# Side-chain replacements in a nanobody against a hemerythrin-like protein

The target is a hemerythrin-like domain-containing protein from Xanthomonadales.

Target sequence: MGFFDRLFGKKESQPAPVATHHAGTPRGISYDPTLIERLKGDHEDLVALYQRIGTLLEAGQFGDIRSELVNFKTRFEAHILTENVRFYVYLEQNLPDAHDMELMRDFRREMNTIARGVVDFVKKYQFAAFDATVREQFVNDYGAVGALLAQRIEREESNLYPLYQSA

Starting nanobody, numbered sequentially along the chain: QLQLVESGGGLVQPGGSLRLSCEASGFTVSTSSTGWYRQAPGKQRELVAFIFPLGITIYADSVKGRFTISRDNAKNTVYLQMNSLRPEDTAIYYCAAYPGGSPDGRKYWGKGTPVTVSS

Predicted structure:
């Protein structure tokens, strides 16, 4: 177990509530009744950051865009980490249906592609000088990232997150 | 098939108004970034207005206060309301979109609708 896993896999500083005993692996992660609400809250935060960047773009405040891009990347990466270590680990251990397992794995693969796109977007513009050419490129890339984010949030909240249920 | 179809262009006098429509098929405008570009003869295409997911809009400086972009999710259509038109607004107007279902985030274009502002 790596240092990183200990910090994120053990959020509780007190004994956890007694996990339901199931015929499964002894290292199974327990159901967290607050997880989906937290993940949806992350989505609201990411949307707010995305919207703030758009407002700065229209106002021509490019210096402030750079700091908000870093904030967006940081919040996005934290969100993805929570999904990977809490949401997907639980689903891989507890989903009863092979069709739902395949759906979950398709979503996970798509999220990895989106994550790379977001990181590349931030890296491209984090230290850029915003001349007229770079501004046009930014509008295009901002639009592409926004489309991916919005589609992913809608699909996660409508199709994927409902799969997270107590056994 | 992913498709964008513009309509509403035409001839209008200076100071007049037009409303352009961009009807999308093959993707949903509510989760897409959609907007308008224009190209005058001999010039490069330039951004006019863009509506992003969650309602964020941006405008070129030359059209701020005169043009309004909006979206009707039920009709899967994006509109450009153009008021106080000037001769320099004469161009072919193109709808463009980054569809939410596109894995590469590629931009797609309509065929364009011509707008002429002239007496």
């Amino acid at each position: 177990m790596g240092f990183f896993d200990r910090l994120f896999g053990k959020k509780e500083s007190q004994p956890a509530p007694v996990a339901t005993h199931h015929a499964g692996t002894p290292r199974g992660i327990s159901y967290d009744p607050t997880l989906i609400e937290r993940l949806k809250g992350d989505h609201e935060d990411l949307v707010a950051l995305y919207q703030r960047i758009g407002t700065l773009l229209e106002a021509g405040q490019f210096g402030d865009i750079r700091s908000e891009l870093v904030n967006f990347k940081t919040r996005f990466e934290a969100h993805i980490l929570t999904e990977n270590v809490r949401f997907y680990v639980y689903l891989e251990q507890n989903l009863p249906d092979a069709h739902d397992m395949e759906l979950m794995r398709d979503f996970r693969r798509e999220m990895n592609t989106i994550a790379r796109g977001v990181v590349d977007f931030v890296k491209k513009y984090q230290f850029a000088a915003f001349d007229a050419t770079v501004r046009e490129q930014f509008v295009n890339d901002y639009g592409a990232v926004g489309a991916l984010l919005a589609q992913r949030i809608e699909r996660e909240e409508s199709n994927l997150y409902p799969l997270y249920q107590s056994a | 098939q992913l498709q964008l179809v513009e309509s509403g262009g035409g001839l209008v006098q200076p100071g007049g108004s037009l409303r352009l429509s961009c009807e999308a098929s093959g993707f949903t405008v509510s989760t897409s970034s959609t907007g308008w570009y224009r190209q005058a003869p001999g010039k490069q295409r330039e951004l006019v207005a863009f509506i992003f997911p969650l309602g964020i809009t941006i405008y070129a400086d030359s059209v701020k206060g005169r043009f309004t972009i909006s979206r009707d999710n039920a009709k899967n259509t994006v509109y450009l309301q153009m008021n106080s038109l000037r001769p320099e607004d004469t161009a072919i107007y193109y709808c463009a979109a980054y569809p939410g279902g596109s894995p590469d985030g590629r931009k797609y274009w309509g065929k364009g609708t011509p707008v002429t502002v002239s007496s």

All structures and binding changes reflect a computational model's assessment of each variant's interface, and none is measured.

1. The replacement P53F in the nanobody's CDR2 reduces predicted binding. In the starting design, which serves as the baseline, P53 rests against G146 and A150 of a target helix. The mutant cannot be placed reliably on the target, so its contacts are unknown, but a phenyl ring may be too bulky for so close an approach.

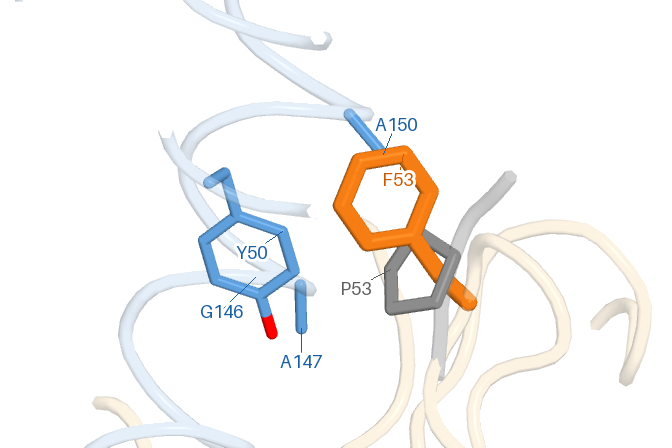
P53F is shown with target Y50, G146, A147 and A150, with the old side chain gray, the new one orange and target residues blue. Here and below, any dashes link polar atoms that lie close in one sampled model; only those that persist from model to model count as bonds in the text.

2. A mutant combining F52Y, Y98W and K107S is predicted to bind far worse. In the baseline, F52 of CDR2 lies against target Y142 and G143, while Y98 and K107 of CDR3 both hydrogen-bond to target N140. No dependable arrangement emerges for the mutant. Disturbing two partners of N140 could be costly, but the three effects cannot be separated.

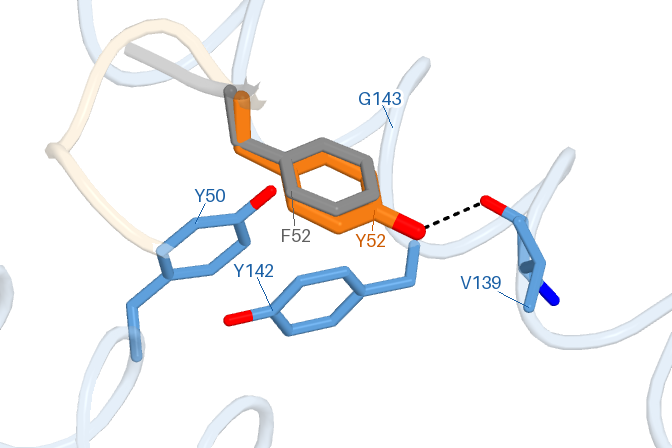
F52Y is shown beside target Y50, V139, Y142 and G143.

3. With T31G, F52I and Y98L together, predicted binding is reduced. Baseline T31, in CDR1, touches target A150 and Q151, and glycine has no side chain to offer them. The other replacements remove two aromatic rings from around target G143. The mutant's position is uncertain, and no single change can be blamed.

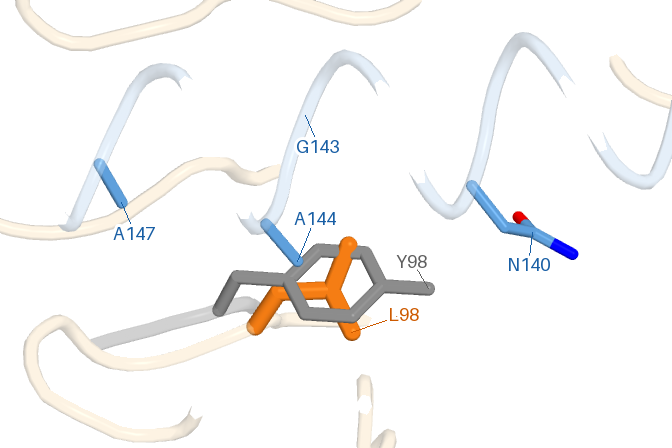
Y98L appears with target N140, G143, A144 and A147.

4. The CDR3 mutant G100S is predicted to bind worse. The original glycine only grazes target A147 and Q151, and the mutant has no trustworthy placement, so contacts explain little. The loop may need glycine's small size or backbone freedom.

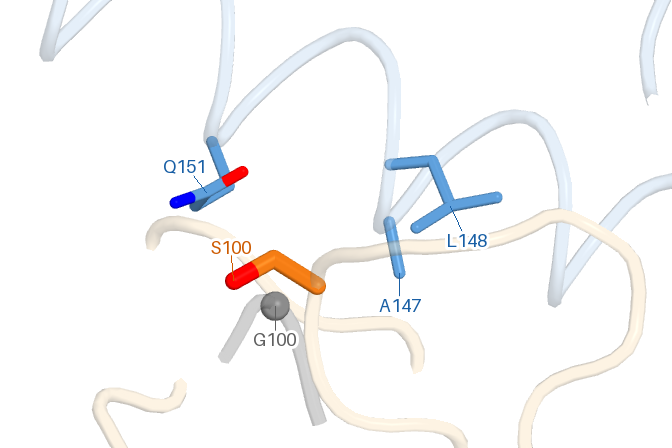
G100S is shown near target A147, L148 and Q151, with the mutant laid onto the baseline's pose.

5. Predicted binding improves with I56V in CDR2. Isoleucine contacts target Q51 and G54, whereas valine keeps Q51 and meets target Y50 and Y142. Nanobody L54 also gains target L149, although nanobody T31 loses A150 and Q151. Removing one carbon apparently lets the loop settle against the two tyrosines while staying hydrophobic. This mutant becomes the baseline.

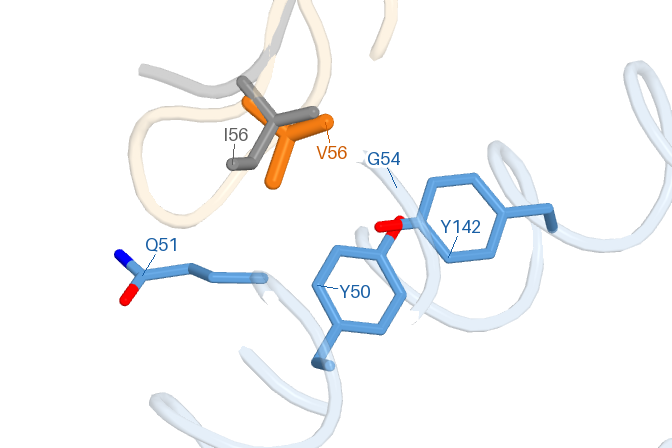
I56V is shown among target Y50, Q51, G54 and Y142.

6. Combining F52L, Y59P and Y98N leaves predicted binding about the same. Nanobody L52 retains target Y142 and G143. In CDR2, P59 touches target E58 but loses the backbone hydrogen bond to it, consistent with proline's lack of an amide hydrogen. Nanobody N98 makes no steady contact, where tyrosine bonds to target N140. The nanobody also shifts and forms new contacts, including a bond from its S102 to the backbone of N140, so gains may offset losses. The baseline is kept.

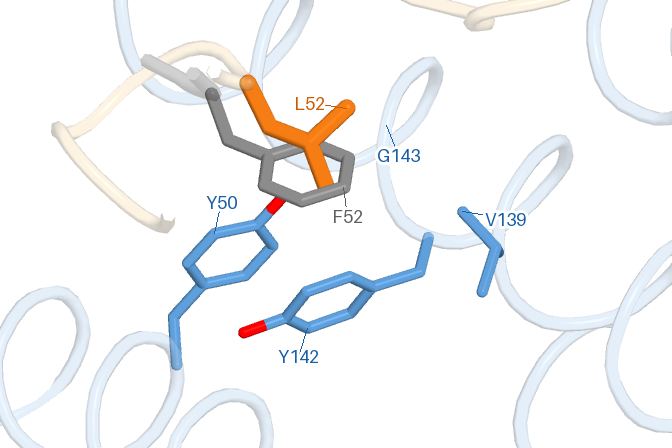
F52L, one of three replacements, is shown with target Y50, V139, Y142 and G143.

7. On its own, F52L is predicted to bind worse. Leucine still reaches target Y142 and G143, but nanobody K64 loses its contact with target E58, and nanobody Y98 its hydrogen bond to target N140. The broad phenyl ring may hold the nanobody at an angle that supports these other interactions.

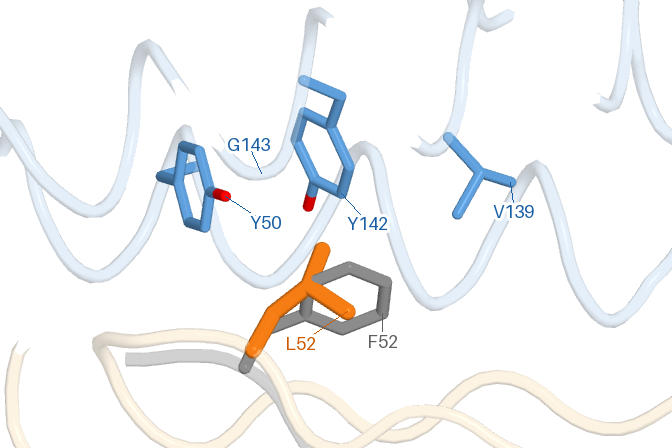
The single replacement F52L is shown with target Y50, V139, Y142 and G143.

8. After S102D in CDR3, predicted binding is essentially unchanged. Neither serine nor aspartate makes lasting contact with the target, which probably explains why the added charge matters little. The baseline keeps serine.

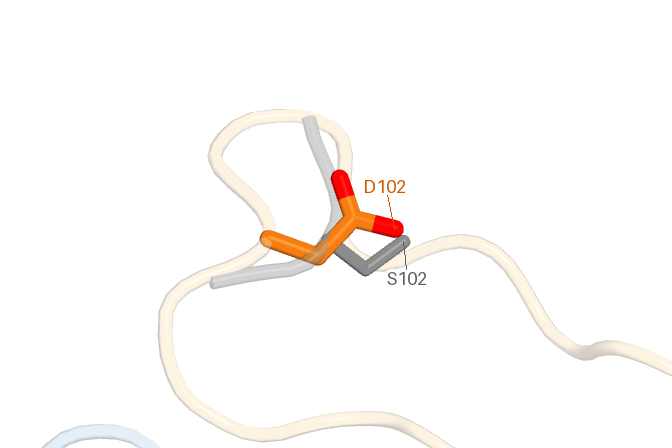
S102D is shown with no target residue close enough to draw.

9. The replacement P53L sharply reduces predicted binding. Proline sits against target G146 and A147 in this baseline, and the leucine mutant finds no convincing fit. As with phenylalanine, the likely difficulty is a larger side chain pressed against the helix, though losing proline's constraint on the loop could also contribute.

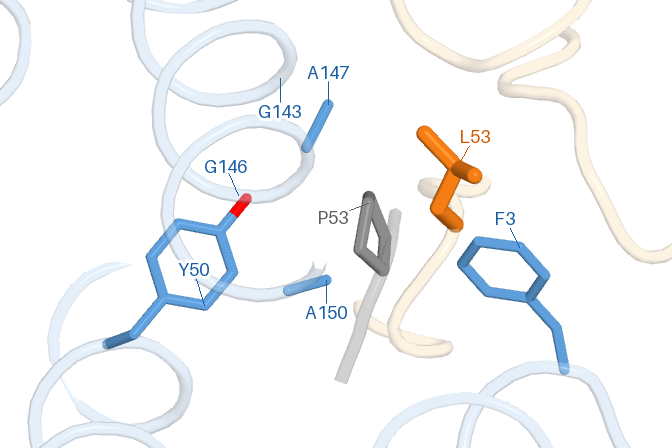
P53L appears with target F3, Y50, G143, G146, A147 and A150.

10. The K107T mutant is predicted to bind worse. Lysine hydrogen-bonds to target N140, while threonine, presumably too short, only brushes it. Nanobody Y98 also loses its bond to N140, and nanobody V56 its contact with target Y142. New contacts elsewhere, including a salt bridge from framework R45 to target E136, do not make up the difference.

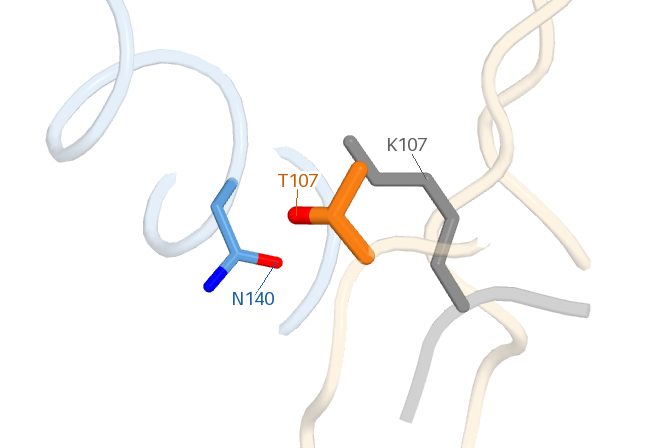
K107T is shown beside target N140.

11. With V56M, predicted binding is greatly reduced. Methionine touches target Q51, G54 and T55, giving up valine's contacts with Y50 and Y142. Isoleucine also misses these tyrosines, which suggests that a compact side chain fits beside them more readily than a longer one.

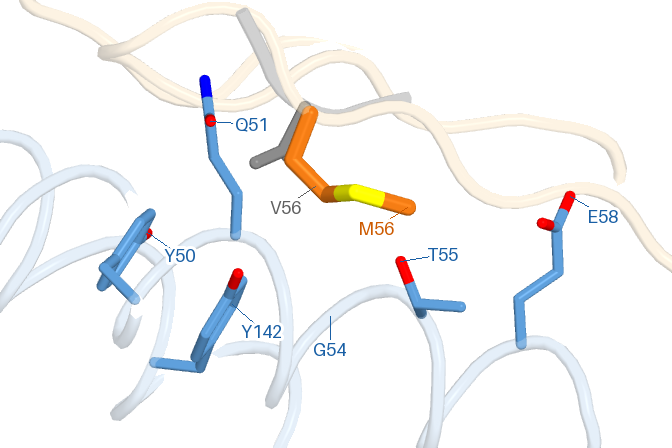
V56M is shown among target Y50, Q51, G54, T55, E58 and Y142.

12. Made alone, Y98N is predicted to bind far better. Asparagine keeps both the hydrogen bond and the close contact with target N140. Elsewhere, nanobody Y37, F50 and P103 gain contacts with target E136, V139 and A144, respectively. The smaller polar side chain may let its neighbors draw closer, a benefit apparently masked by the accompanying replacements in mutant 6. The baseline now carries I56V and Y98N.

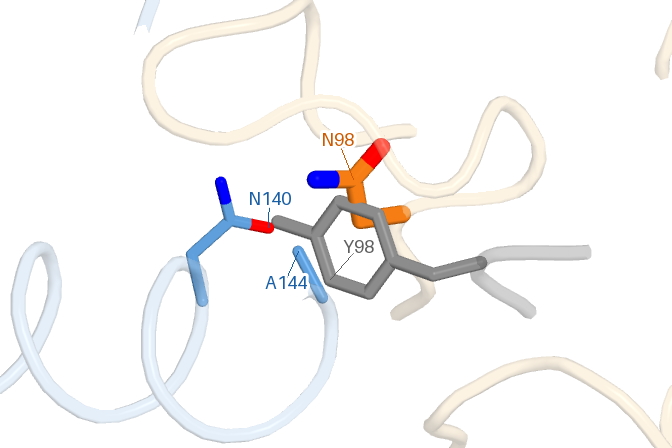
Y98N is shown with target N140 and A144.

13. The CDR2 replacement L54I reduces predicted binding by a wide margin. Leucine nestles among target V47, Y50, L149 and A150, and its backbone hydrogen-bonds to target Q51. The mutant cannot be positioned with confidence. Since the two residues are equal in size, shape is the likely cause: isoleucine branches next to the backbone and may crowd the loop.

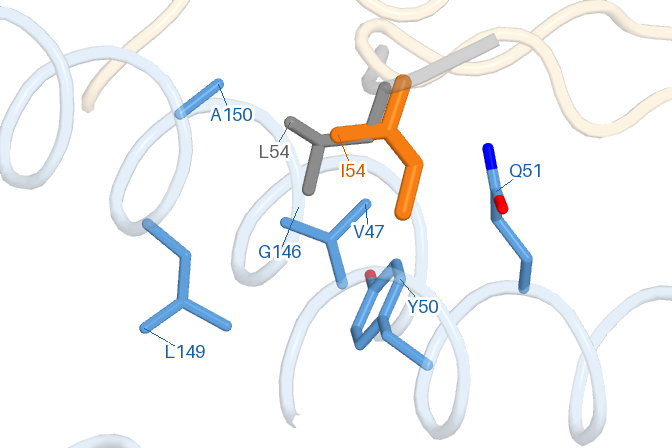
L54I appears with target V47, Y50, Q51, G146, L149 and A150.

14. Together, L54F, N98Y and S102D improve predicted binding. Nanobody F54 lies against target V47, Y50, Q51 and A150 and keeps the backbone bond to Q51. The restored Y98 bonds to both the side chain and backbone of target N140 and covers G143 and A144, while nanobody D102 scarcely reaches target L148. The nanobody shifts, bringing its T31 and S33 onto the target and giving up some contacts with target E136 and V139. Phenylalanine plausibly suits the hydrophobic patch, but no mutant isolates its effect. All three replacements pass into the baseline.

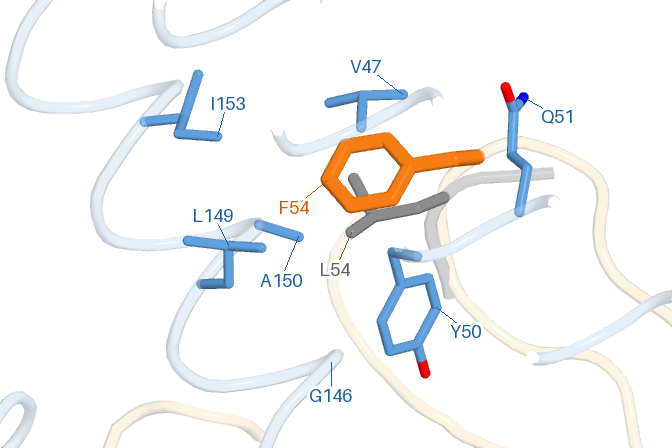
L54F is shown among target V47, Y50, Q51, G146, L149, A150 and I153.

15. The Y98R mutant is predicted to bind far worse. Arginine keeps the bond to the backbone of target N140 but loses the one to its side chain, along with the contact with G143. Framework Y37 also loses its bond to N140, and nanobody P103 leaves target T113. A long, charged side chain seems to upset a polar network that accommodates tyrosine or asparagine.

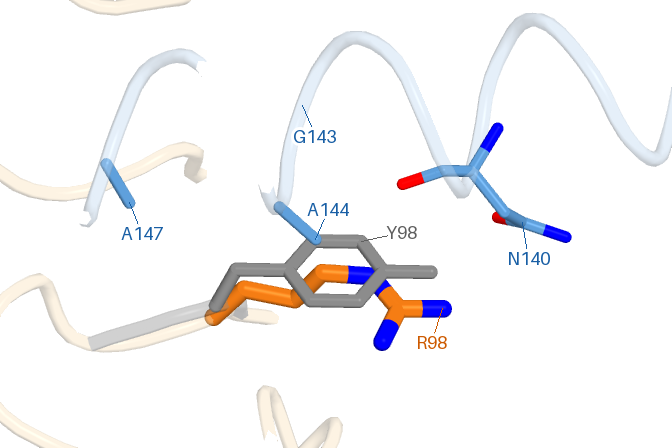
Y98R is shown with target N140, G143, A144 and A147.

16. Predicted binding is reduced when Y59N, P99I and D102L are combined. Nanobody N59 preserves the backbone bond to target E58. In CDR3, I99 loses proline's faint contact with target A147 and Q151, while L102 gains target G117, A144 and V145. However, nanobody Y98 loses both bonds to target N140, and nanobody G101 its backbone bond to target Q151. These losses may outweigh the added packing, though the responsible replacement is unclear. The baseline stands.

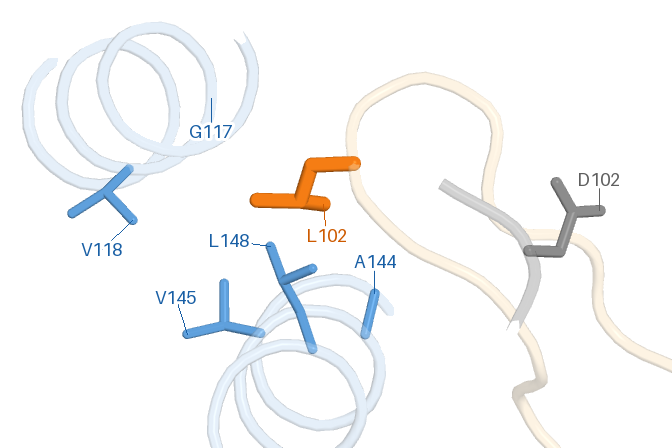
D102L is shown with target G117, V118, A144, V145 and L148, with the baseline laid onto the mutant's pose.

The best design overall is mutant 14, which differs from the start by L54F, I56V and S102D. It is predicted to bind far better than the starting nanobody, and its interface is modelled with confidence.

Final sequence: QLQLVESGGGLVQPGGSLRLSCEASGFTVSTSSTGWYRQAPGKQRELVAFIFPFGVTIYADSVKGRFTISRDNAKNTVYLQMNSLRPEDTAIYYCAAYPGGDPDGRKYWGKGTPVTVSS

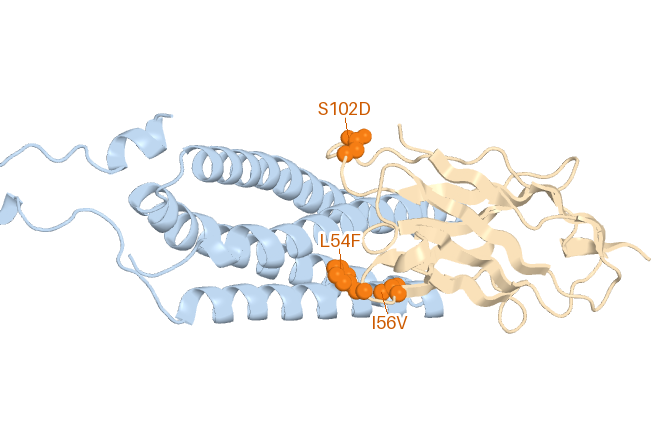
The whole final complex is shown with the target pale blue, the nanobody pale orange and the side chains changed by L54F, I56V and S102D as orange spheres.

The predictions favor a binder whose CDR2 presents a closely fitted hydrophobic surface to the target's helices. This means phenylalanine at 52 against target Y142 and G143, proline at 53 against target G146 and A150, and a compact valine at 56 beside target Y50 and Y142. At 54, facing target V47, Y50 and A150, they favor leucine or phenylalanine, the latter tested only in combination.

The other favored feature is a hydrogen-bond network around target N140, supplied by nanobody Y37, K107 and a neutral polar residue at 98. Asparagine is much preferred there alongside L54, while the best design pairs tyrosine with F54. Nanobody position 102 tolerates serine or aspartate. The predictions argue against bulk at 53, leucine alone at 52, isoleucine at 54, longer side chains at 56, arginine at 98, serine at 100 and threonine at 107. Added contacts elsewhere do not reliably repay the loss of hydrogen bonds to target N140.